# Mutating a minibinder against PemK

The target was the growth inhibitor PemK, from Ruminococcus.

Target sequence: MARKNKRLKTEYHRGLGFDPRKYITAPVQHHTTEHKPQRGDIWFADLGSHPDSSVQGGIRPVIILSNDMGNAHADTVNIVPMTRHLKKPELPCHTHLFPDSISDLHQHLDPSMILAEQLTTVSKHALRSYAGHISDADAMNRIETAVIAQLFLERRHPECL

Starting minibinder: MRELLIKLELEYMALLEELAEKNGIPPDDSGPGEPHDMEPEDREELESLRRIIKAVREEVKRQ

The two are predicted to dock like this:
């Protein structure tokens, strides 16, 4: 009769509508697509919580800007976030993207601002679902120009020209 | 014509944000989702402008 404690513990968790063994006993695949992250991709990514700041958080669309050699071999990528919020469109580090510029679109996307000042690194595990790919060269050029403006890269060393 | 396209696109985004707020749609965010529930007149205003933007974009491509 020494096994009553095990049953009581299980019944207690069921009574609360929560069973922690459901989340422990089976691995959950969060990456069901075989598409590998590439430069110019749009993914929905979990950016976490950033209370008390304007840093974009939550699950939202992002654009991958890291080069594809890094994308193939690293466990991280570099991204810029997208928001439906119209934010200071006059800033050179801001641009926008219409879904008409996205090939292979798999999910609904509203036209979005792209916030190059929030260029950051995320784990590939934060990438939840592939949304599409930017094949429009003019759109990619505007995004790259916004990053260049944010990072002050238009001032170049002569040997880099 | 490209400058006109950019202006119209920004006007569309401003209109969408305004009409989303009017219709009680949260200001955040483009999660994977369904089209927002919006009054028919407001939806038509957005679609009207979207059609103009599409026409201008096609003209820019021809140049």
């Amino acid at each position: 009769m020494a096994r009553k404690n095990k049953r009581l513990k299980t019944e207690y968790h069921r009574g609360l509508g929560f069973d922690p063994r459901k989340y422990i006993t089976a691995p959950v695949q969060h990456h069901t697509t075989e598409h590998k992250p590439q430069r110019g991709d749009i993914w929905f990514a979990d950016l976490g919580s950033h209370p008390d700041s304007s840093v974009q958080g939550g699950i939202r669309p992002v654009i991958i800007l890291s080069n594809d050699m890094g994308n193939a071999h690293a466990d991280t990528v570099n991204i810029v976030p997208m928001t439906r919020h119209l934010k200071k469109p006059e800033l050179p580090c801001h641009t926008h993207l219409f879904p008409d510029s996205i090939s292979d679109l798999h999910q609904h996307l509203d036209p979005s601002m792209i916030l190059a000042e929030q260029l950051t690194t995320v784990s590939k595990h934060a990438l939840r679902s592939y949304a599409g790919h930017i094949s429009d060269a003019d759109a990619m050029n505007r995004i790259e120009t916004a990053v260049i403006a944010q990072l002050f890269l238009e001032r170049r060393h002569p040997e880099c020209l | 014509m490209r400058e006109l396209l950019i202006k119209l696109e920004l006007e569309y985004m401003a209109l969408l944000e305004e009409l989303a707020e009017k219709n009680g749609i949260p200001p955040d965010d483009s999660g994977p989702g369904e089209p927002h529930d919006m009054e028919p007149e407001d939806r038509e205003e957005l679609e009207s402008l979207r059609r103009i933007i599409k026409a201008v974009r096609e003209e820019v491509k021809r140049q």

Every structure and binding change here came from computation; none was observed in an experiment.

## The binder's loop

Round 1 paired G31D with H36Y. Binder G31 had grazed target F44, while H36 had hydrogen-bonded to target R84 and D110. Given both mutations, predicted binding rose. D31's backbone bonded to R84, and Y36 both bonded to and lay against it. A closer hold on that arginine probably helped, though neither mutation could claim sole credit. Both entered the working design.

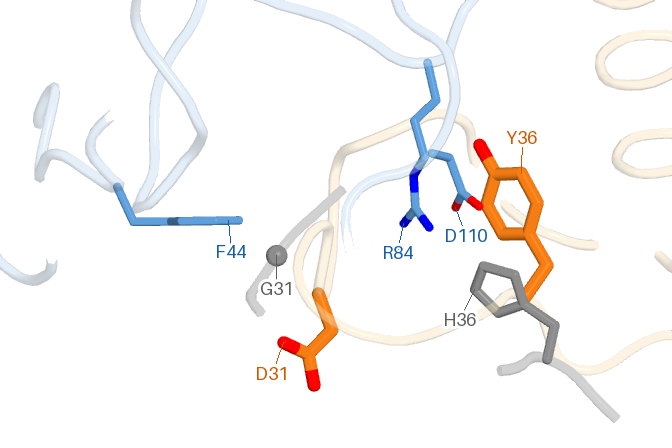
G31D and H36Y near target F44, R84 and D110, with old side chains gray, new ones orange and target residues blue. Each close-up shows one of several predicted models, with close polar atoms joined by dashes; some don't hold up in repeat predictions, and the text doesn't count them.

Round 2 tried P32R and R57H. Binder P32 had rested on target R60 and P61, and R57, in the second helix, had formed a salt bridge with target D100. With this pair, modelled binding came out far weaker than for the working design. The binder docked differently, with R32 at target H50, P51 and S53, and H57 at target R128. Either the lost bridge or a positive charge placed near R60 might have dislodged it.

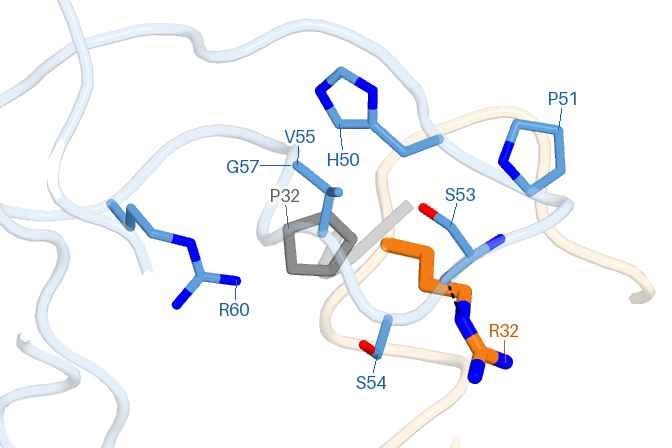
P32R with target H50, P51, S53 and R60.

Round 3 brought D28N, at a loop residue that had only brushed target R60, T83 and H85. The binder was predicted to grip about as well as before. N28 still skimmed R60, so the charge apparently mattered little in this arrangement. We kept D28.

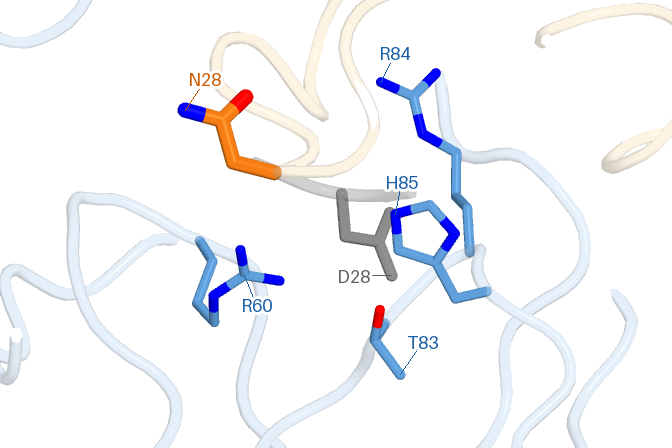
D28N beside target R60, T83, R84 and H85.

In round 4, Y36E replaced the ring lying on target R84. Were the binder to adopt it, the model said, the result would be a loss of binding. E36 found no lasting partner, suggesting that an opposite charge was no substitute for a ring against that arginine.

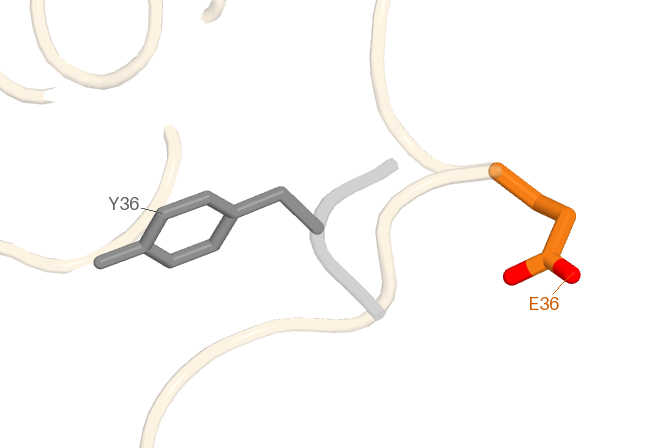
Y36E, with the old binder laid onto the new pose and no target residue close enough to draw.

## The first helix and the loop beyond it

Round 5 took us to E9S. Binder E9 had hydrogen-bonded to target H96 and leaned on both H96 and F98. Computed binding dropped. The binder shifted, and S9 touched target F98 and P111 instead; serine was probably too short to keep the bond to H96.

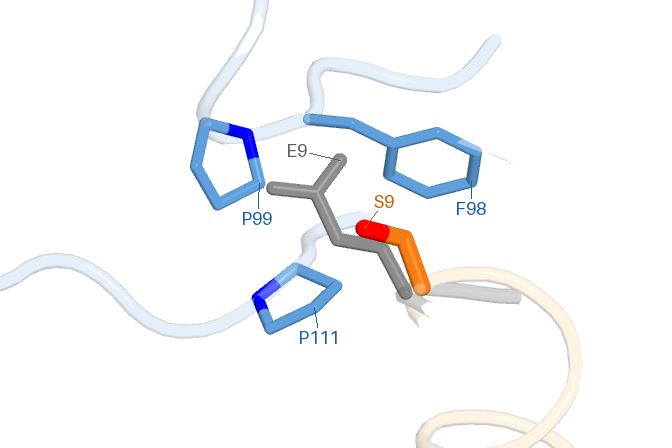
E9S near target F98, P99 and P111, with the old binder laid onto the new pose.

Round 6 reversed a charge with E17R. Binder E17 had bonded to target H85 and the backbone of L86. Predicted binding came out weaker than for the working design. R17 retained only the H85 bond, perhaps because an arginine side chain cannot accept a hydrogen bond from backbone as glutamate can.

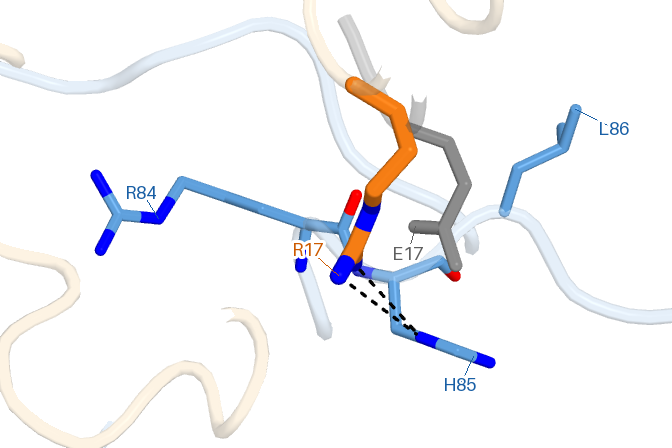
E17R beside target R84, H85 and L86.

Round 7 combined L10T and P32W. Binder L10 had sat against target H96, and P32 against R60 and P61. This binder gripped far worse in the model. The pose moved, T10 scarcely reached H96, and W32 spread across target F44, R60, P61, T83 and R84. Lost helix packing or a loop displaced by the bulky ring could have been responsible.

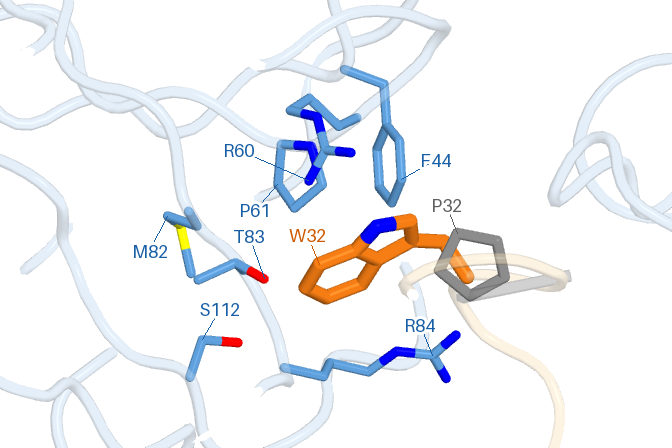
P32W among target F44, R60, P61, T83 and R84, with the old binder laid onto the new pose.

Round 8 made P35G, where the proline had rested on target H108. The expected result was a loss of binding. G35 made only glancing contacts, and neighbouring Y36 lost its bond to target R84. Proline had likely provided both packing and a stiffer loop.

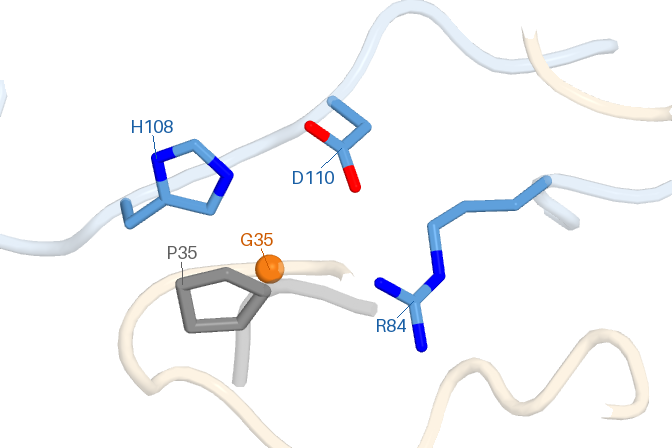
P35G near target R84, H108 and D110.

Round 9 changed both neighbours, P35N and Y36K, whose partners had been target H108 and R84. Predicted binding dropped sharply. Neither new residue held a contact, the pose shifted, and binder D31 and P32 lost contacts too. Removing both rings, and bringing a positive charge toward R84, plausibly unseated this stretch.

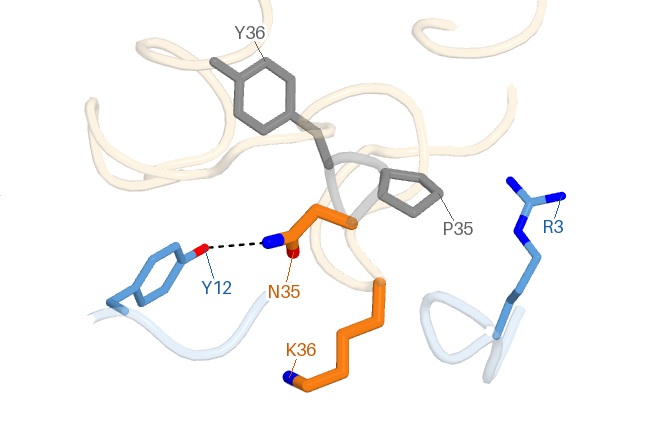
P35N and Y36K with target R3 and Y12, the old binder laid onto the new pose.

Round 10 joined L10Q to E34A. Binder L10 had packed against target H96, while E34 had bonded to R84 through its backbone. Modelled binding came out weaker than for the working design. A34 preserved that bond, but Q10 hardly met H96. That cast suspicion on losing the leucine, although neither mutation was tested alone.

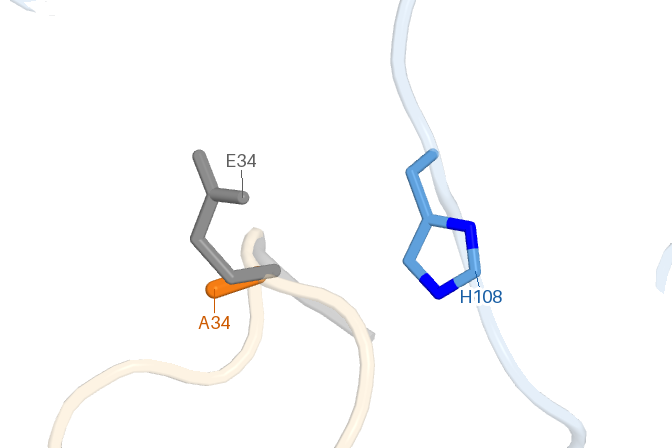
E34A near target H108.

## The loop's near end and the second helix

Round 11 introduced P27I, at a proline lying against target H85. The binder was predicted to grip better. I27 covered both H85 and R84, and its backbone bonded to R84. Nearby, binder D28 gained a bond to H85 and S30 one to R84. The branched side chain and freer backbone probably let the loop settle along these residues. I27 joined the working design.

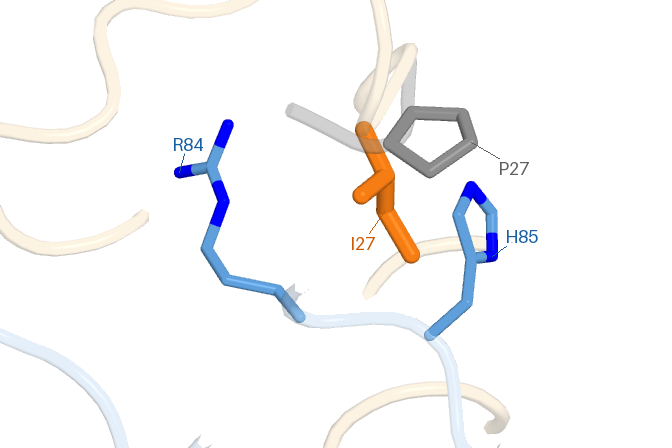
P27I against target R84 and H85, with the old binder laid onto the new pose.

Round 12 tried D28N with K54R. Binder D28 now bonded to and touched target H85; K54, in the second helix, had no regular partner. The computed result was a large loss of binding. N28 turned to a backbone bond with target R84, while R54 just reached D100. The pose shifted and I27 lost its own bond to R84, so the loop's new arrangement seemed disrupted.

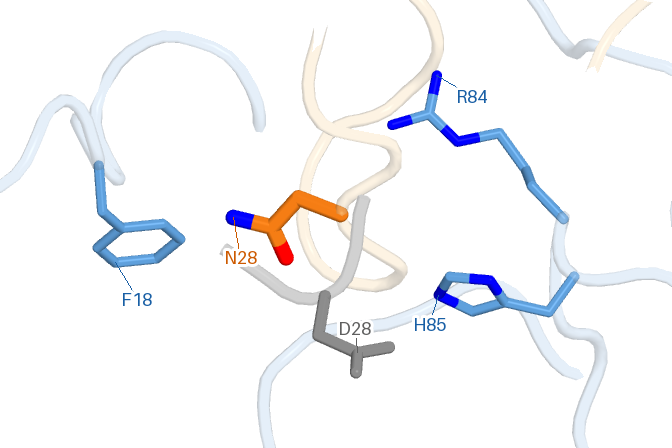
D28N with target F18, R84 and H85.

Round 13 took K54R alone, again replacing a lysine without a steady contact. Predicted binding stayed level. R54 merely grazed target D100, which pointed toward D28N in the previous round's decline. We kept K54.

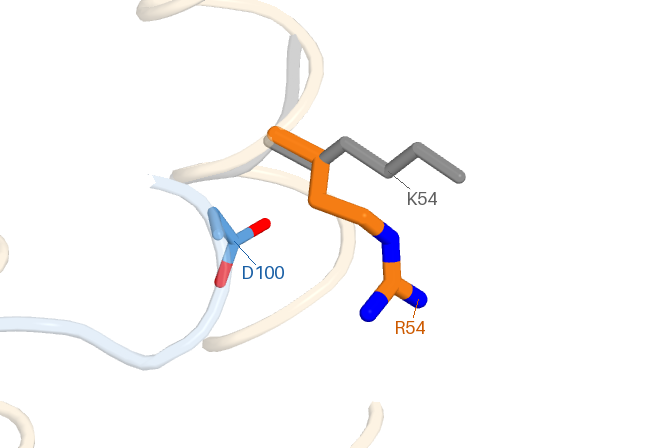
K54R near target D100.

Round 14 paired D28N, at the residue holding target H85, with R62A, at one with no lasting contact. Binding came out weaker than for the working design in the prediction. A62 stayed clear of the target, while N28 again traded H85 for R84 and the pose moved. D28N had been harmless in round 3, so the aspartate apparently mattered once I27 was present and D28 had engaged H85.

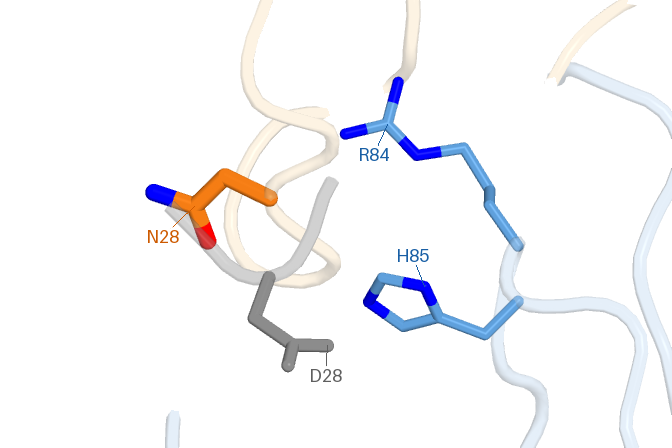
D28N beside target R84 and H85.

## The middle of the loop

Round 15 tested G33Q, at a glycine whose backbone had bonded to target Y23. The modelled grip was about the same. Q33 lay against target F44, R84, H108 and L109, but the binder shifted and its E17 let go of H85 and L86. Gains and losses seemed to cancel, and G33 stayed.

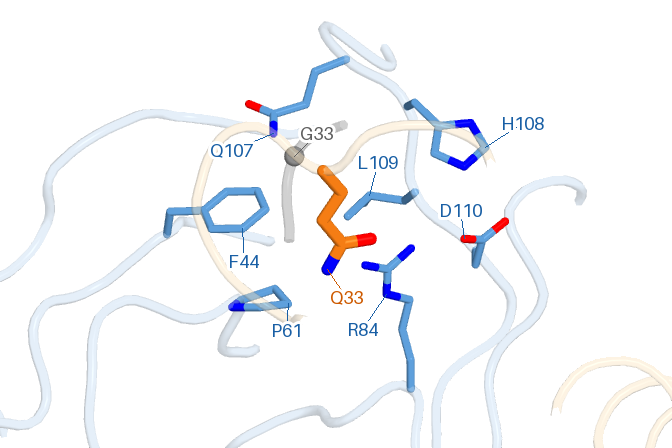
G33Q among target F44, R84, H108 and L109.

Round 16 combined G33Q, again at the contact with target Y23, with R43T, at a second-helix residue without a steady partner. The expected result was essentially no change in binding. Q33 packed as before and also bonded to the backbone of target D110, while T43 made no lasting contact. With I27 losing its bond to R84, this looked like another even trade, and neither mutation was kept.

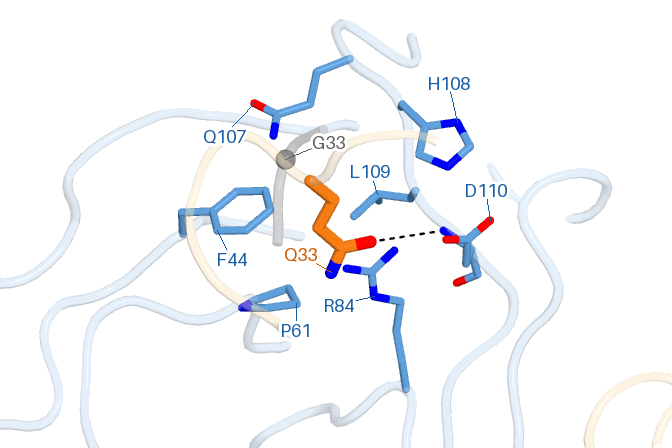
G33Q with target F44, R84, H108, L109 and D110.

## The whole interface

The best design came from round 11 and carried P27I, G31D and H36Y. It was predicted to bind far better than the starting one, with a confidently modelled interface.

Final sequence: MRELLIKLELEYMALLEELAEKNGIPIDDSDPGEPYDMEPEDREELESLRRIIKAVREEVKRQ

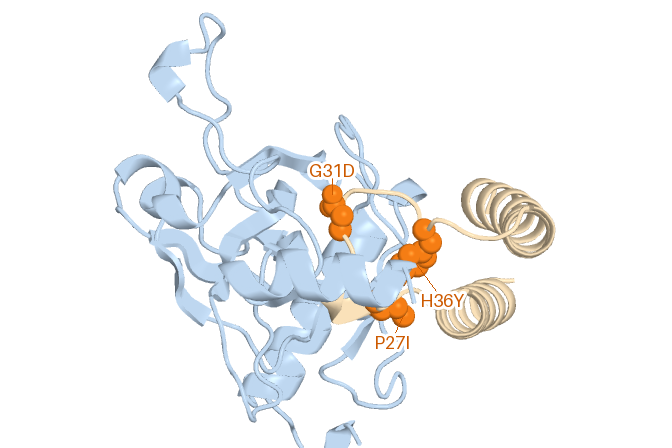
The final complex, with the target pale blue, the binder pale orange and the P27I, G31D and H36Y side chains as orange spheres.

So what did this target want? Along the binder's first helix, the predictions favored glutamates at 9 and 17, bonding to target H96 and to H85 and L86. Nonpolar packing from L10, Y12 and M13 covered the target patch around H96, F98 and P111. Binder R2, R50 and R57 supplied salt bridges to target D138 and D100, though none was tested alone.

In the loop, the predictions favored surrounding target R84 and H85: a branched hydrophobic residue at 27, aspartate beside it at 28, backbone bonds from 27, 30 and 31, and an aromatic ring at 36. Binder D31 and E34 paired with target K22, while prolines at 32 and 35 rested on target F18 and F44 and on H108.

The predictions argued against serine at binder position 9, arginine at 17, glycine at 35, charged residues at 36, and asparagine at 28 once I27 was present. Polar residues at 10 and bulky ones at 32 were also suspect, though seen only in pairs. Extra contacts, as at 33, brought no predicted benefit when they displaced existing ones.